# Designing a minibinder against a DUF5615 family PIN-like protein

The target is a DUF5615 family PIN-like protein from Gammaproteobacteria.

Target sequence: MTGLRLLADENIAAPLVHVLRRANIDVIYVAEIASGITDDEVLEKARREGRLLLTEDKDFGELVFRMKRDLPGVIMLRLPIAPVEIYRSYVLSVLERYADKFSGCYTVIEQKRVRFRPLPTAGNGEL

Starting minibinder, the first parent sequence: QIVSFSILKKVYKILKKLGIKIKTKEDLKKALKEAKKRLEEGGDDEDEIDWEEVEKIFLRELELQ

The two are predicted to dock like this:
Amino acid sequence: MTGLRLLADENIAAPLVHVLRRANIDVIYVAEIASGITDDEVLEKARREGRLLLTEDKDFGELVFRMKRDLPGVIMLRLPIAPVEIYRSYVLSVLERYADKFSGCYTVIEQKRVRFRPLPTAGNGEL
Amino acid sequence: QIVSFSILKKVYKILKKLGIKIKTKEDLKKALKEAKKRLEEGGDDEDEIDWEEVEKIFLRELELQ
Repeated sequence: MTGLRLLADENIAAPLVHVLRRANIDVIYVAEIASGITDDEVLEKARREGRLLLTEDKDFGELVFRMKRDLPGVIMLRLPIAPVEIYRSYVLSVLERYADKFSGCYTVIEQKRVRFRPLPTAGNGEL
Repeated sequence: QIVSFSILKKVYKILKKLGIKIKTKEDLKKALKEAKKRLEEGGDDEDEIDWEEVEKIFLRELELQ
């Protein structure tokens, strides 16, 4: 059990959310929430609840990074099309292996590597 | 050593091509040994693949079925 708490945006595949929950990862899945929730509402929910944002949407993930939102962290999936079994098993393995490294980072999970990039201004000493 | 997604996909494709019914951990070990052999023959980037982690990932998929 990794202690990760995630907010998965609407574009995350349901089979991935399912396997993460079976692995006892606490995931709120936007697709299960009432339709019409905006990107801003998703970001605010992640911030308010202290959840890492899980997303496949490059533009959305980059928006978060450029706007310097005060989020606990972002996990961006940039993987090519693959059989769903491999996709979900791989993502789960990465989340479990690096569970302690996501906080404070904009993380990109790519085909050949996982990149950790500190969020600018996250936890900016004023607290 | 992290197992890359690209390597995991290649191994998966070989396993599917073998057509072997994988019902047990022993079946998986045998299939992965053959997949390793085929990757070595293909000249792919084989730098320090953590085959123990590959096995763990595929065991988890077997369990989820």

The structures and binding effects described here are all computed predictions; none has been measured.

## 1. K to L at position 9

K9 lies on the binder's first helix, where its long, charged side chain packs on the target's A82. The change to leucine is predicted to stabilize the complex strongly, and L9 enters the parent sequence. L9 makes only light contact with the target's A82, P83 and I86, while the binder's S6 gains a side-chain H-bond to the target's Q111. An apolar side chain probably suits these apolar neighbors better than a charged one.

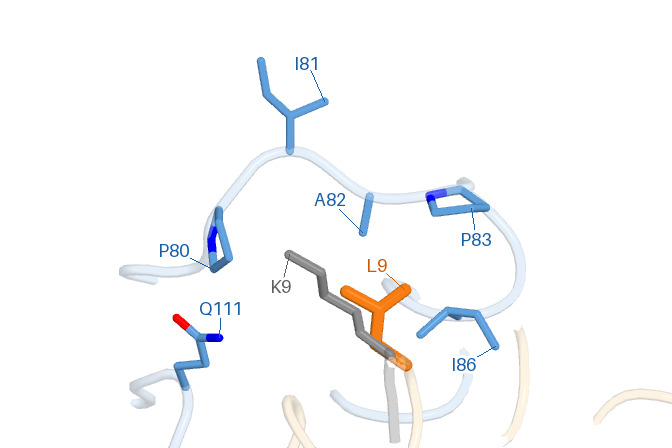
K to L at position 9, with the old side chain in gray, the new one in orange and the target's P80, I81, A82, P83, I86 and Q111 in blue. In every panel, a dashed line is a polar contact in that particular model; the text follows the consensus of the predictions, so the two can differ.

## 2. S to Q at position 6, Q to Y at position 65

S6, on the first helix, H-bonds to the target's Q111 through both backbone and side chain. Q65, at the binder's C-terminal end, makes a backbone H-bond to the target's R22. Together the changes are predicted to destabilize the complex, so the parent sequence stays. Q6 packs on the target's Q111 and K112 without the earlier H-bonds, whereas Y65 packs on and H-bonds to the target's R88. The lost bonds at position 6 may outweigh the new contacts, though the pair cannot be separated.

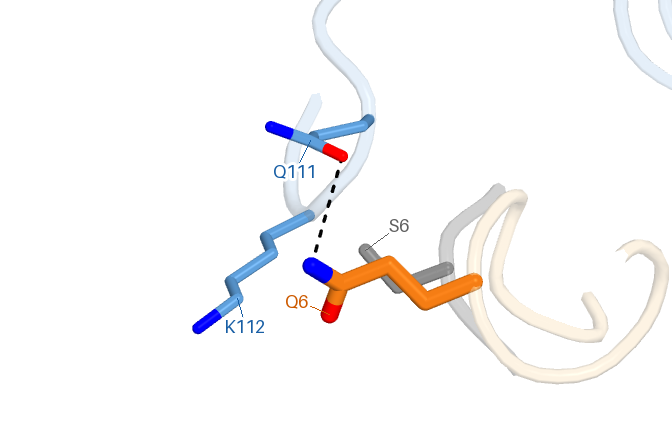
S to Q at position 6, with the target's Q111 and K112.

## 3. F to S at position 5, L to R at position 9

F5 begins the first helix and packs on the target's L79, P80, A82, I86, Y90 and Q111, with a backbone-to-backbone H-bond to Q111. L9 lightly touches the target's A82, P83 and I86. This design is predicted to destabilize the complex severely, and the parent sequence is kept. The model does not settle on a reliable placement, so no new contacts can be read. Serine offers far less apolar surface than phenylalanine, and arginine brings charge to an apolar spot; either could contribute.

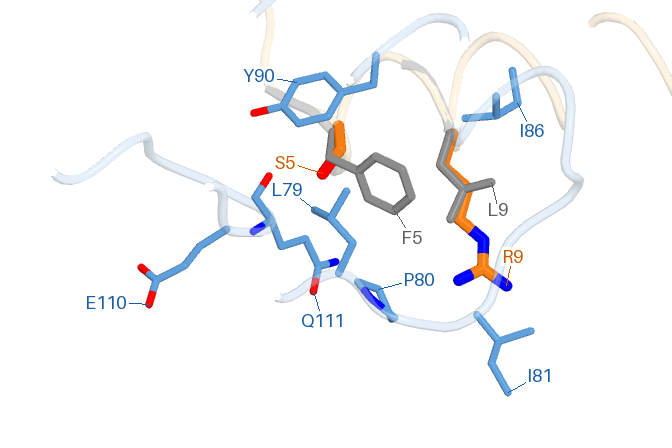
F to S at position 5 and L to R at position 9, laid onto the parent's pose, with the target's L79, P80, I81, I86, Y90, E110 and Q111.

## 4. S to N at position 6, Y to M at position 12

S6 keeps its two kinds of H-bond to the target's Q111. Y12, further along the same helix, packs on the target's P83, E85 and I86 and H-bonds to E85. The double change is predicted to destabilize the complex by a large margin; the parent sequence stands. N6 only grazes the target's Q111 and K112, and M12 keeps the packing but not the H-bond. On the binder's third helix, I57 loses its packing on the target's S89 and F58 its packing on I86. Loss of polar contacts is a plausible cause, but the two shares are unknown.

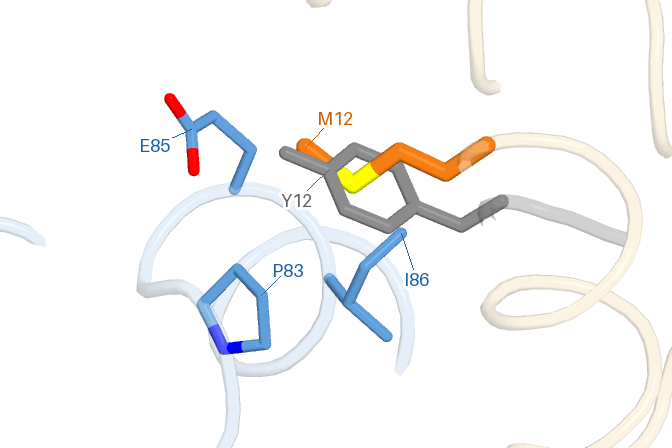
Y to M at position 12, with the target's P83, E85 and I86.

## 5. S to I at position 6

Here S6, with its H-bonds to the target's Q111, is changed alone. Isoleucine is predicted to destabilize the complex strongly, and the parent sequence remains. I6 packs on the target's Q111, but the H-bonds are gone, as is the one from the binder's Y12 to the target's E85. The likely reason is polarity: an isoleucine side chain cannot H-bond to a polar glutamine.

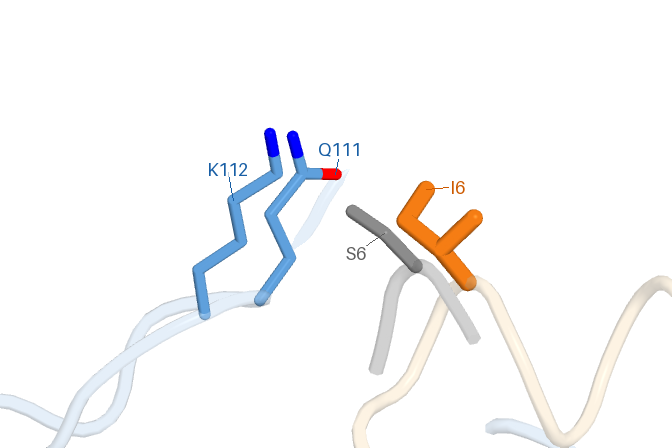
S to I at position 6, with the target's Q111 and K112.

## 6. S to E at position 6, L to V at position 9

The starting contacts are S6's H-bonds to the target's Q111 and L9's light touch on A82, P83 and I86. This pair is predicted to stabilize the complex, and E6 and V9 both join the parent sequence. E6 forms a salt bridge with the target's K112, while V9 still brushes A82 and I86. Attraction between opposite charges may explain the gain, although valine's share cannot be isolated.

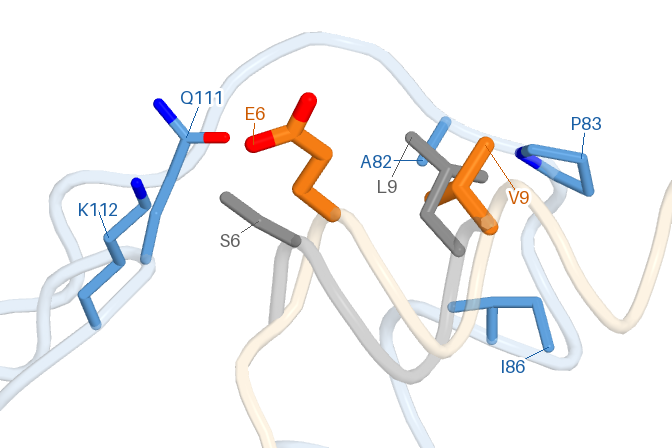
S to E at position 6 and L to V at position 9, with the target's A82, P83, I86, Q111 and K112.

## 7. I to E at position 2, S to M at position 4

Both residues sit in the binder's N-terminal loop. I2 packs on the target's Y90, Y98, K112 and R113, and S4 packs on K112. Changing both is predicted to destabilize the complex greatly, leaving the parent sequence as it was. Neither new residue has a dependable modelled position. A charged glutamate probably makes a poor replacement for isoleucine beside the two tyrosines; methionine's part is unclear.

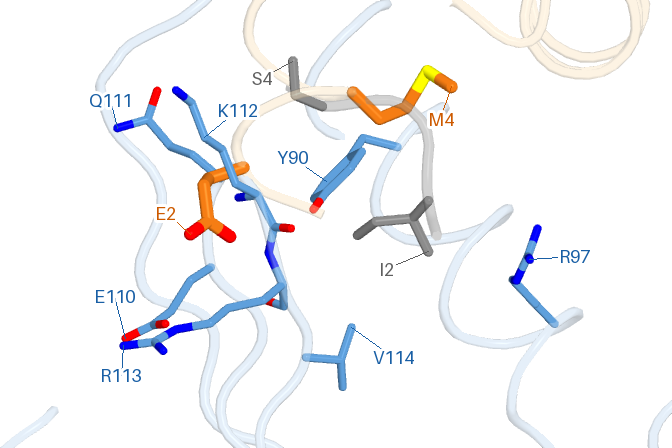
I to E at position 2 and S to M at position 4, laid onto the parent's pose, with the target's Y90, R97, E110, Q111, K112, R113 and V114.

## 8. E to A at position 61

E61, on the third helix, packs on the target's E85, forms a salt bridge with R88 and H-bonds to S89. Alanine is predicted to stabilize the complex, and it is carried forward in the parent sequence. A61 merely skims the target's E85, I86 and S89. Elsewhere, the binder's Q1 gains a side-chain H-bond to the backbone of the target's V114, but E6 loses its salt bridge with K112. The contact changes do not clearly explain the gain; a small side chain may simply fit better here.

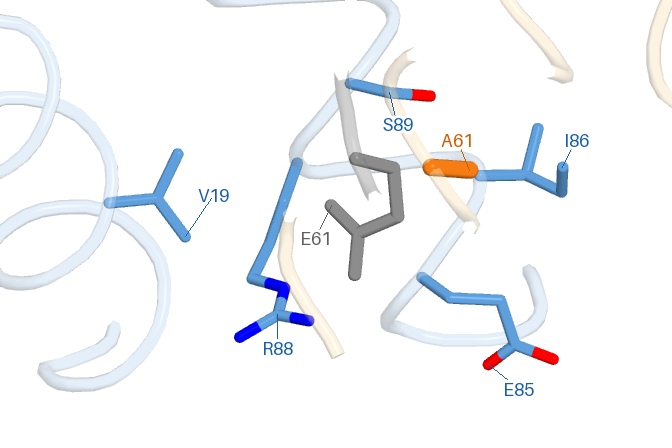
E to A at position 61, with the target's V19, E85, I86, R88 and S89.

## 9. A to F at position 61

A61 has only slight contact with the target's E85, I86 and S89. Phenylalanine in its place is predicted to destabilize the complex, so alanine stays in the parent sequence. F61 packs on the target's E85 and S89, but the neighboring I57 loses packing on S89 and Y90, and L64 loses its own on S89. The bulkier ring may disturb these neighbors.

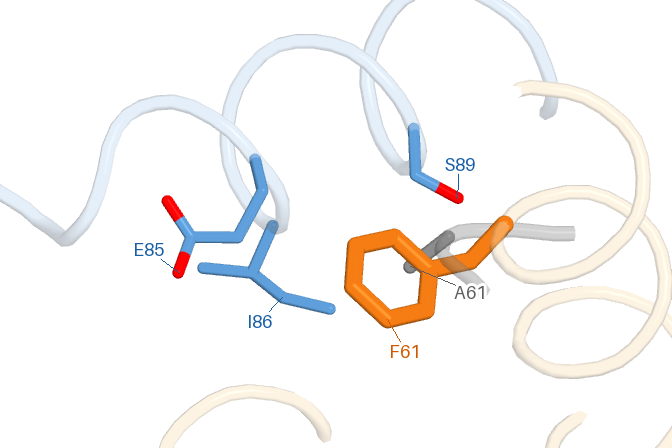
A to F at position 61, with the target's E85, I86 and S89.

## 10. A to D at position 61

The same lightly touching alanine now becomes a short, negatively charged residue. Aspartate is predicted to destabilize the complex, and the parent sequence is unchanged. D61 does form a salt bridge with the target's R88 and an H-bond to S89, and E6 regains its salt bridge with K112. In the N-terminal loop, Q1 loses its H-bond to the backbone of V114 and I2 its backbone H-bond to Y98. The contacts do not fully explain the result; the new local bonds may not repay the cost of placing a charge here.

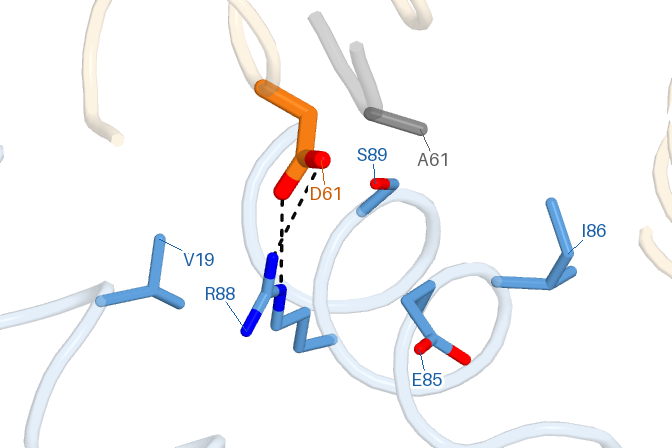
A to D at position 61, with the target's V19, E85, I86, R88 and S89.

## 11. S to D at position 4, Y to E at position 12

S4 packs on the target's K112, and Y12 packs on P83, E85 and I86 with an H-bond to E85. The two changes are predicted to destabilize the complex heavily, and the parent sequence holds. D4 adds an H-bond to the target's Q111 while still packing on K112, but E12 retains only I86. Repulsion between E12 and the target's like-charged E85 is a likely contributor, though D4 may matter too.

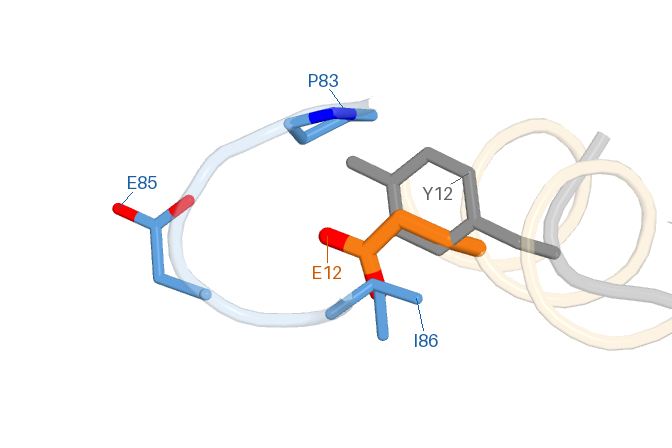
Y to E at position 12, with the target's P83, E85 and I86.

## 12. S to N at position 4

S4 is now changed alone, from its place against the target's K112. Asparagine is predicted to destabilize the complex, and serine is retained in the parent sequence. N4 still packs on K112, but the nearby I2 exchanges contacts with the target's S93 and V94 for K112, R113 and V114, and Q1 loses its H-bond to the backbone of V114. The larger side chain may push the loop out of its preferred arrangement.

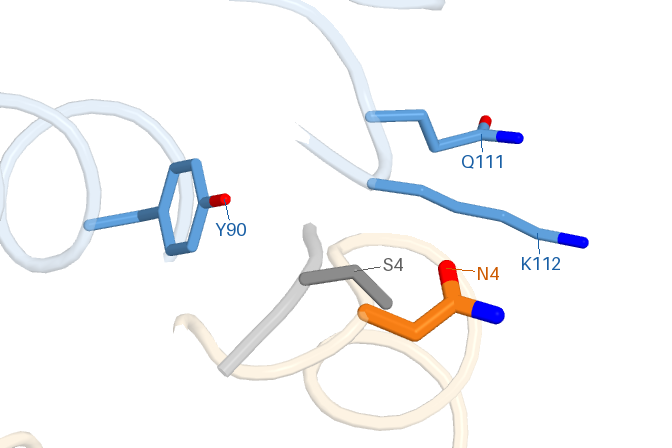
S to N at position 4, with the target's Y90, Q111 and K112.

## 13. K to E at position 16

K16 is on the first helix but has no lasting contact with the target. Reversing its charge is predicted to leave the stability of the complex essentially unchanged, and the parent sequence is kept. E16 has no lasting contact either, which probably accounts for the small effect.

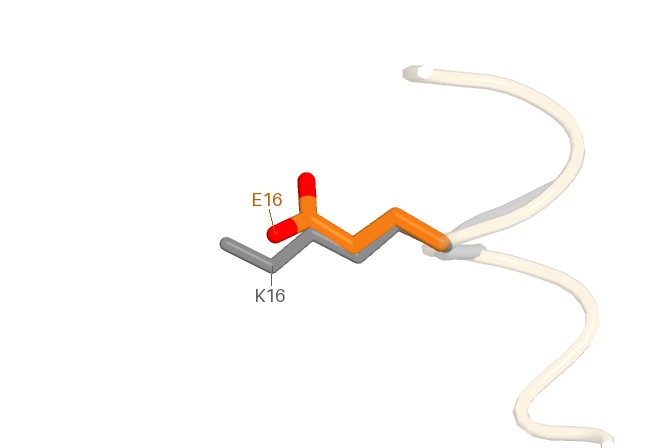
K to E at position 16, with no target residue close enough to be drawn.

## 14. F to E at position 5, L to E at position 64

F5 packs on the target's L79, P80, A82, I86, Y87, Y90 and Q111, and its backbone H-bonds to Y90 and Q111. L64, near the C-terminus, packs on the target's V19 and S89 and makes a backbone H-bond to R22. The pair is predicted to destabilize the complex drastically; the parent sequence survives intact. No trustworthy arrangement emerges for either glutamate. Replacing apolar side chains with charges is the probable problem, but the damage cannot be divided between them.

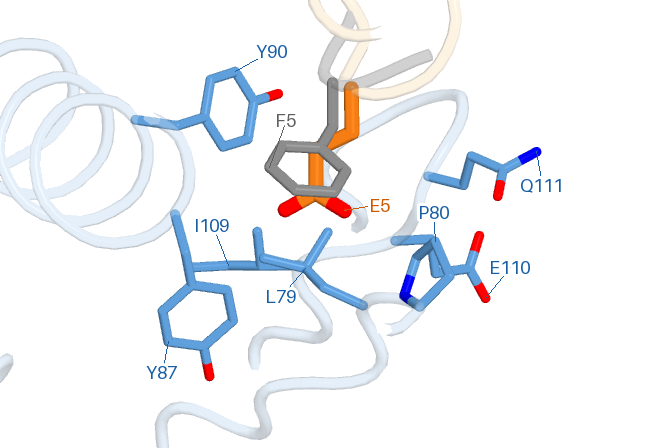
F to E at position 5, laid onto the parent's pose, with the target's L79, P80, Y87, Y90, I109, E110 and Q111.

## 15. A to Y at position 61

A61 again starts with faint contact to the target's E85, I86 and S89. Tyrosine is predicted to destabilize the complex, and the parent sequence keeps alanine. Y61 packs on E85 and S89, yet I57 loses packing on the target's Y90 and L64 loses packing on S89. As with phenylalanine, a large ring may crowd its neighbors.

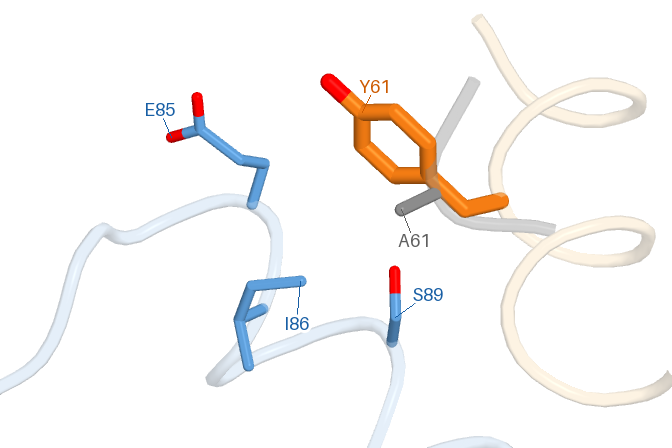
A to Y at position 61, with the target's E85, I86 and S89.

## 16. R to N at position 60, E to D at position 63

R60, on the third helix, packs on the target's L92 and forms a salt bridge with E96; E63 lightly contacts R22. Making both changes is predicted to have little net effect on the complex, and the parent sequence is retained. N60 instead packs on and H-bonds to the target's S89, while D63 has no lasting contact. The new polar contacts may offset the lost salt bridge.

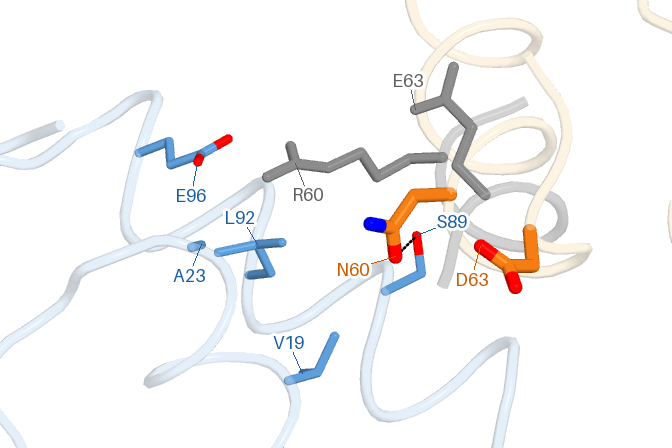
R to N at position 60 and E to D at position 63, with the target's V19, A23, S89, L92 and E96.

## 17. Q to S at position 1

The side chain of Q1, the binder's first residue, H-bonds to the backbone of the target's V114. Serine is predicted to be neutral for the complex, and the parent sequence does not change. S1 lightly meets the target's R97 and Y98 instead. The original H-bond therefore seems to contribute little by itself.

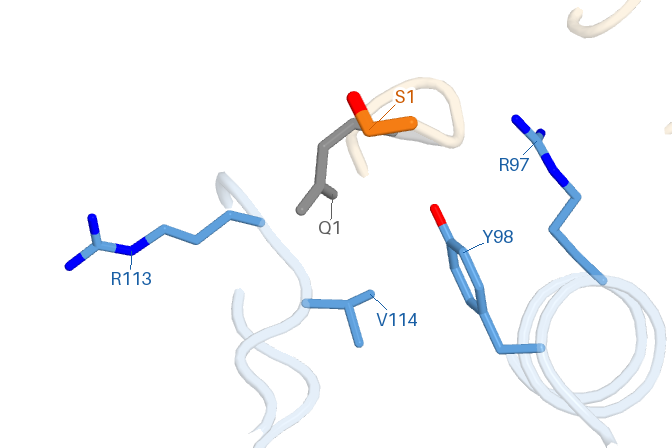
Q to S at position 1, with the target's R97, Y98, R113 and V114.

## 18. E to V at position 46, F to L at position 58

E46 is in a loop without lasting target contact, whereas F58 packs on the target's I86 from the third helix. Together, these changes are predicted to stabilize the complex, and both enter the parent sequence. V46 still has no lasting contact, and L58 only skims I86. The binder's L8 now packs on I86, and R60 H-bonds to S93, although L64 loses its listed contacts. A smaller side chain at 58 may let L8 in, but a contribution from V46 cannot be excluded.

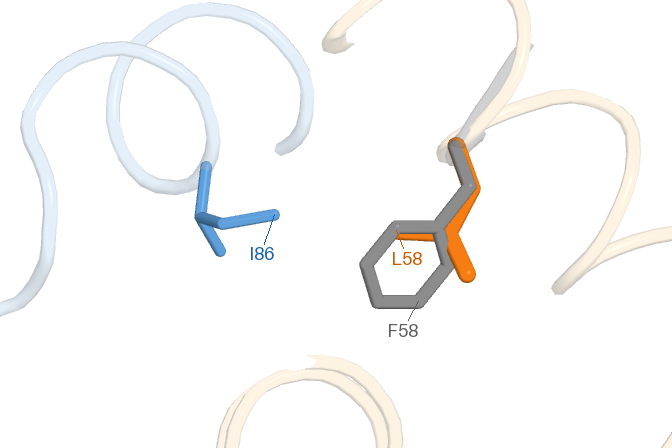
F to L at position 58, with the target's I86.

## The final design

Final sequence: QIVSFEILVKVYKILKKLGIKIKTKEDLKKALKEAKKRLEEGGDDVDEIDWEEVEKILLRALELQ

This is the best design overall, predicted to bind far more stably than the starting one. It differs by E6, V9, V46, L58 and A61.

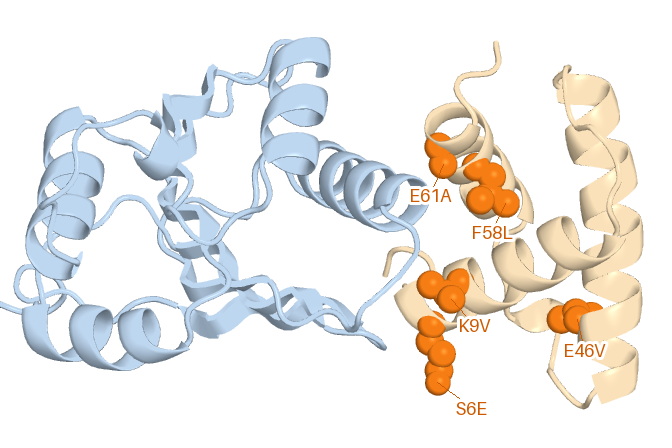
The whole final complex, with the target in pale blue, the binder in pale orange and the side chains that differ from the start as orange spheres.

## What this target wants from a binder

The predictions favor an apolar core built from the binder's first helix and N-terminal loop. F5 reaches the target's L79, P80, A82, I86, Y87 and Y90, and I2 packs around Y90, S93, V94 and Y98. Polar or charged replacements at both positions coincide with large predicted losses, but always alongside a second change. Position 9 favors a modest apolar side chain: leucine helps on its own, valine is accepted as part of a pair, and arginine appears only in a failing pair.

Next to the target's Q111 and K112, position 6 needs polarity, but not just any polar residue. Isoleucine alone is strongly unfavorable, glutamine and asparagine occur in weaker pairs, and glutamate occurs in a stronger one. Its salt bridge with K112 comes and goes between models, so that explanation remains tentative. Position 4 favors small serine; asparagine alone is worse, and the larger methionine and aspartate appear only in poor pairs. Y12 is best kept for its packing and its H-bond to the target's E85, though both of its replacements were tested with other changes.

On the third helix, position 61 gives the clearest lesson: alanine is favored over glutamate, aspartate, phenylalanine and tyrosine, even when those make more contacts. I57 is worth keeping against the target's S89, Y90 and S93, although it was never varied. Leucine at 58 looks favorable, with its credit shared with V46. Positions 1 and 16 tolerate the single changes tried, and 60 and 63 tolerate theirs as a pair. Above all, avoid placing charge in the apolar core, and do not assume that an added contact means a predicted gain.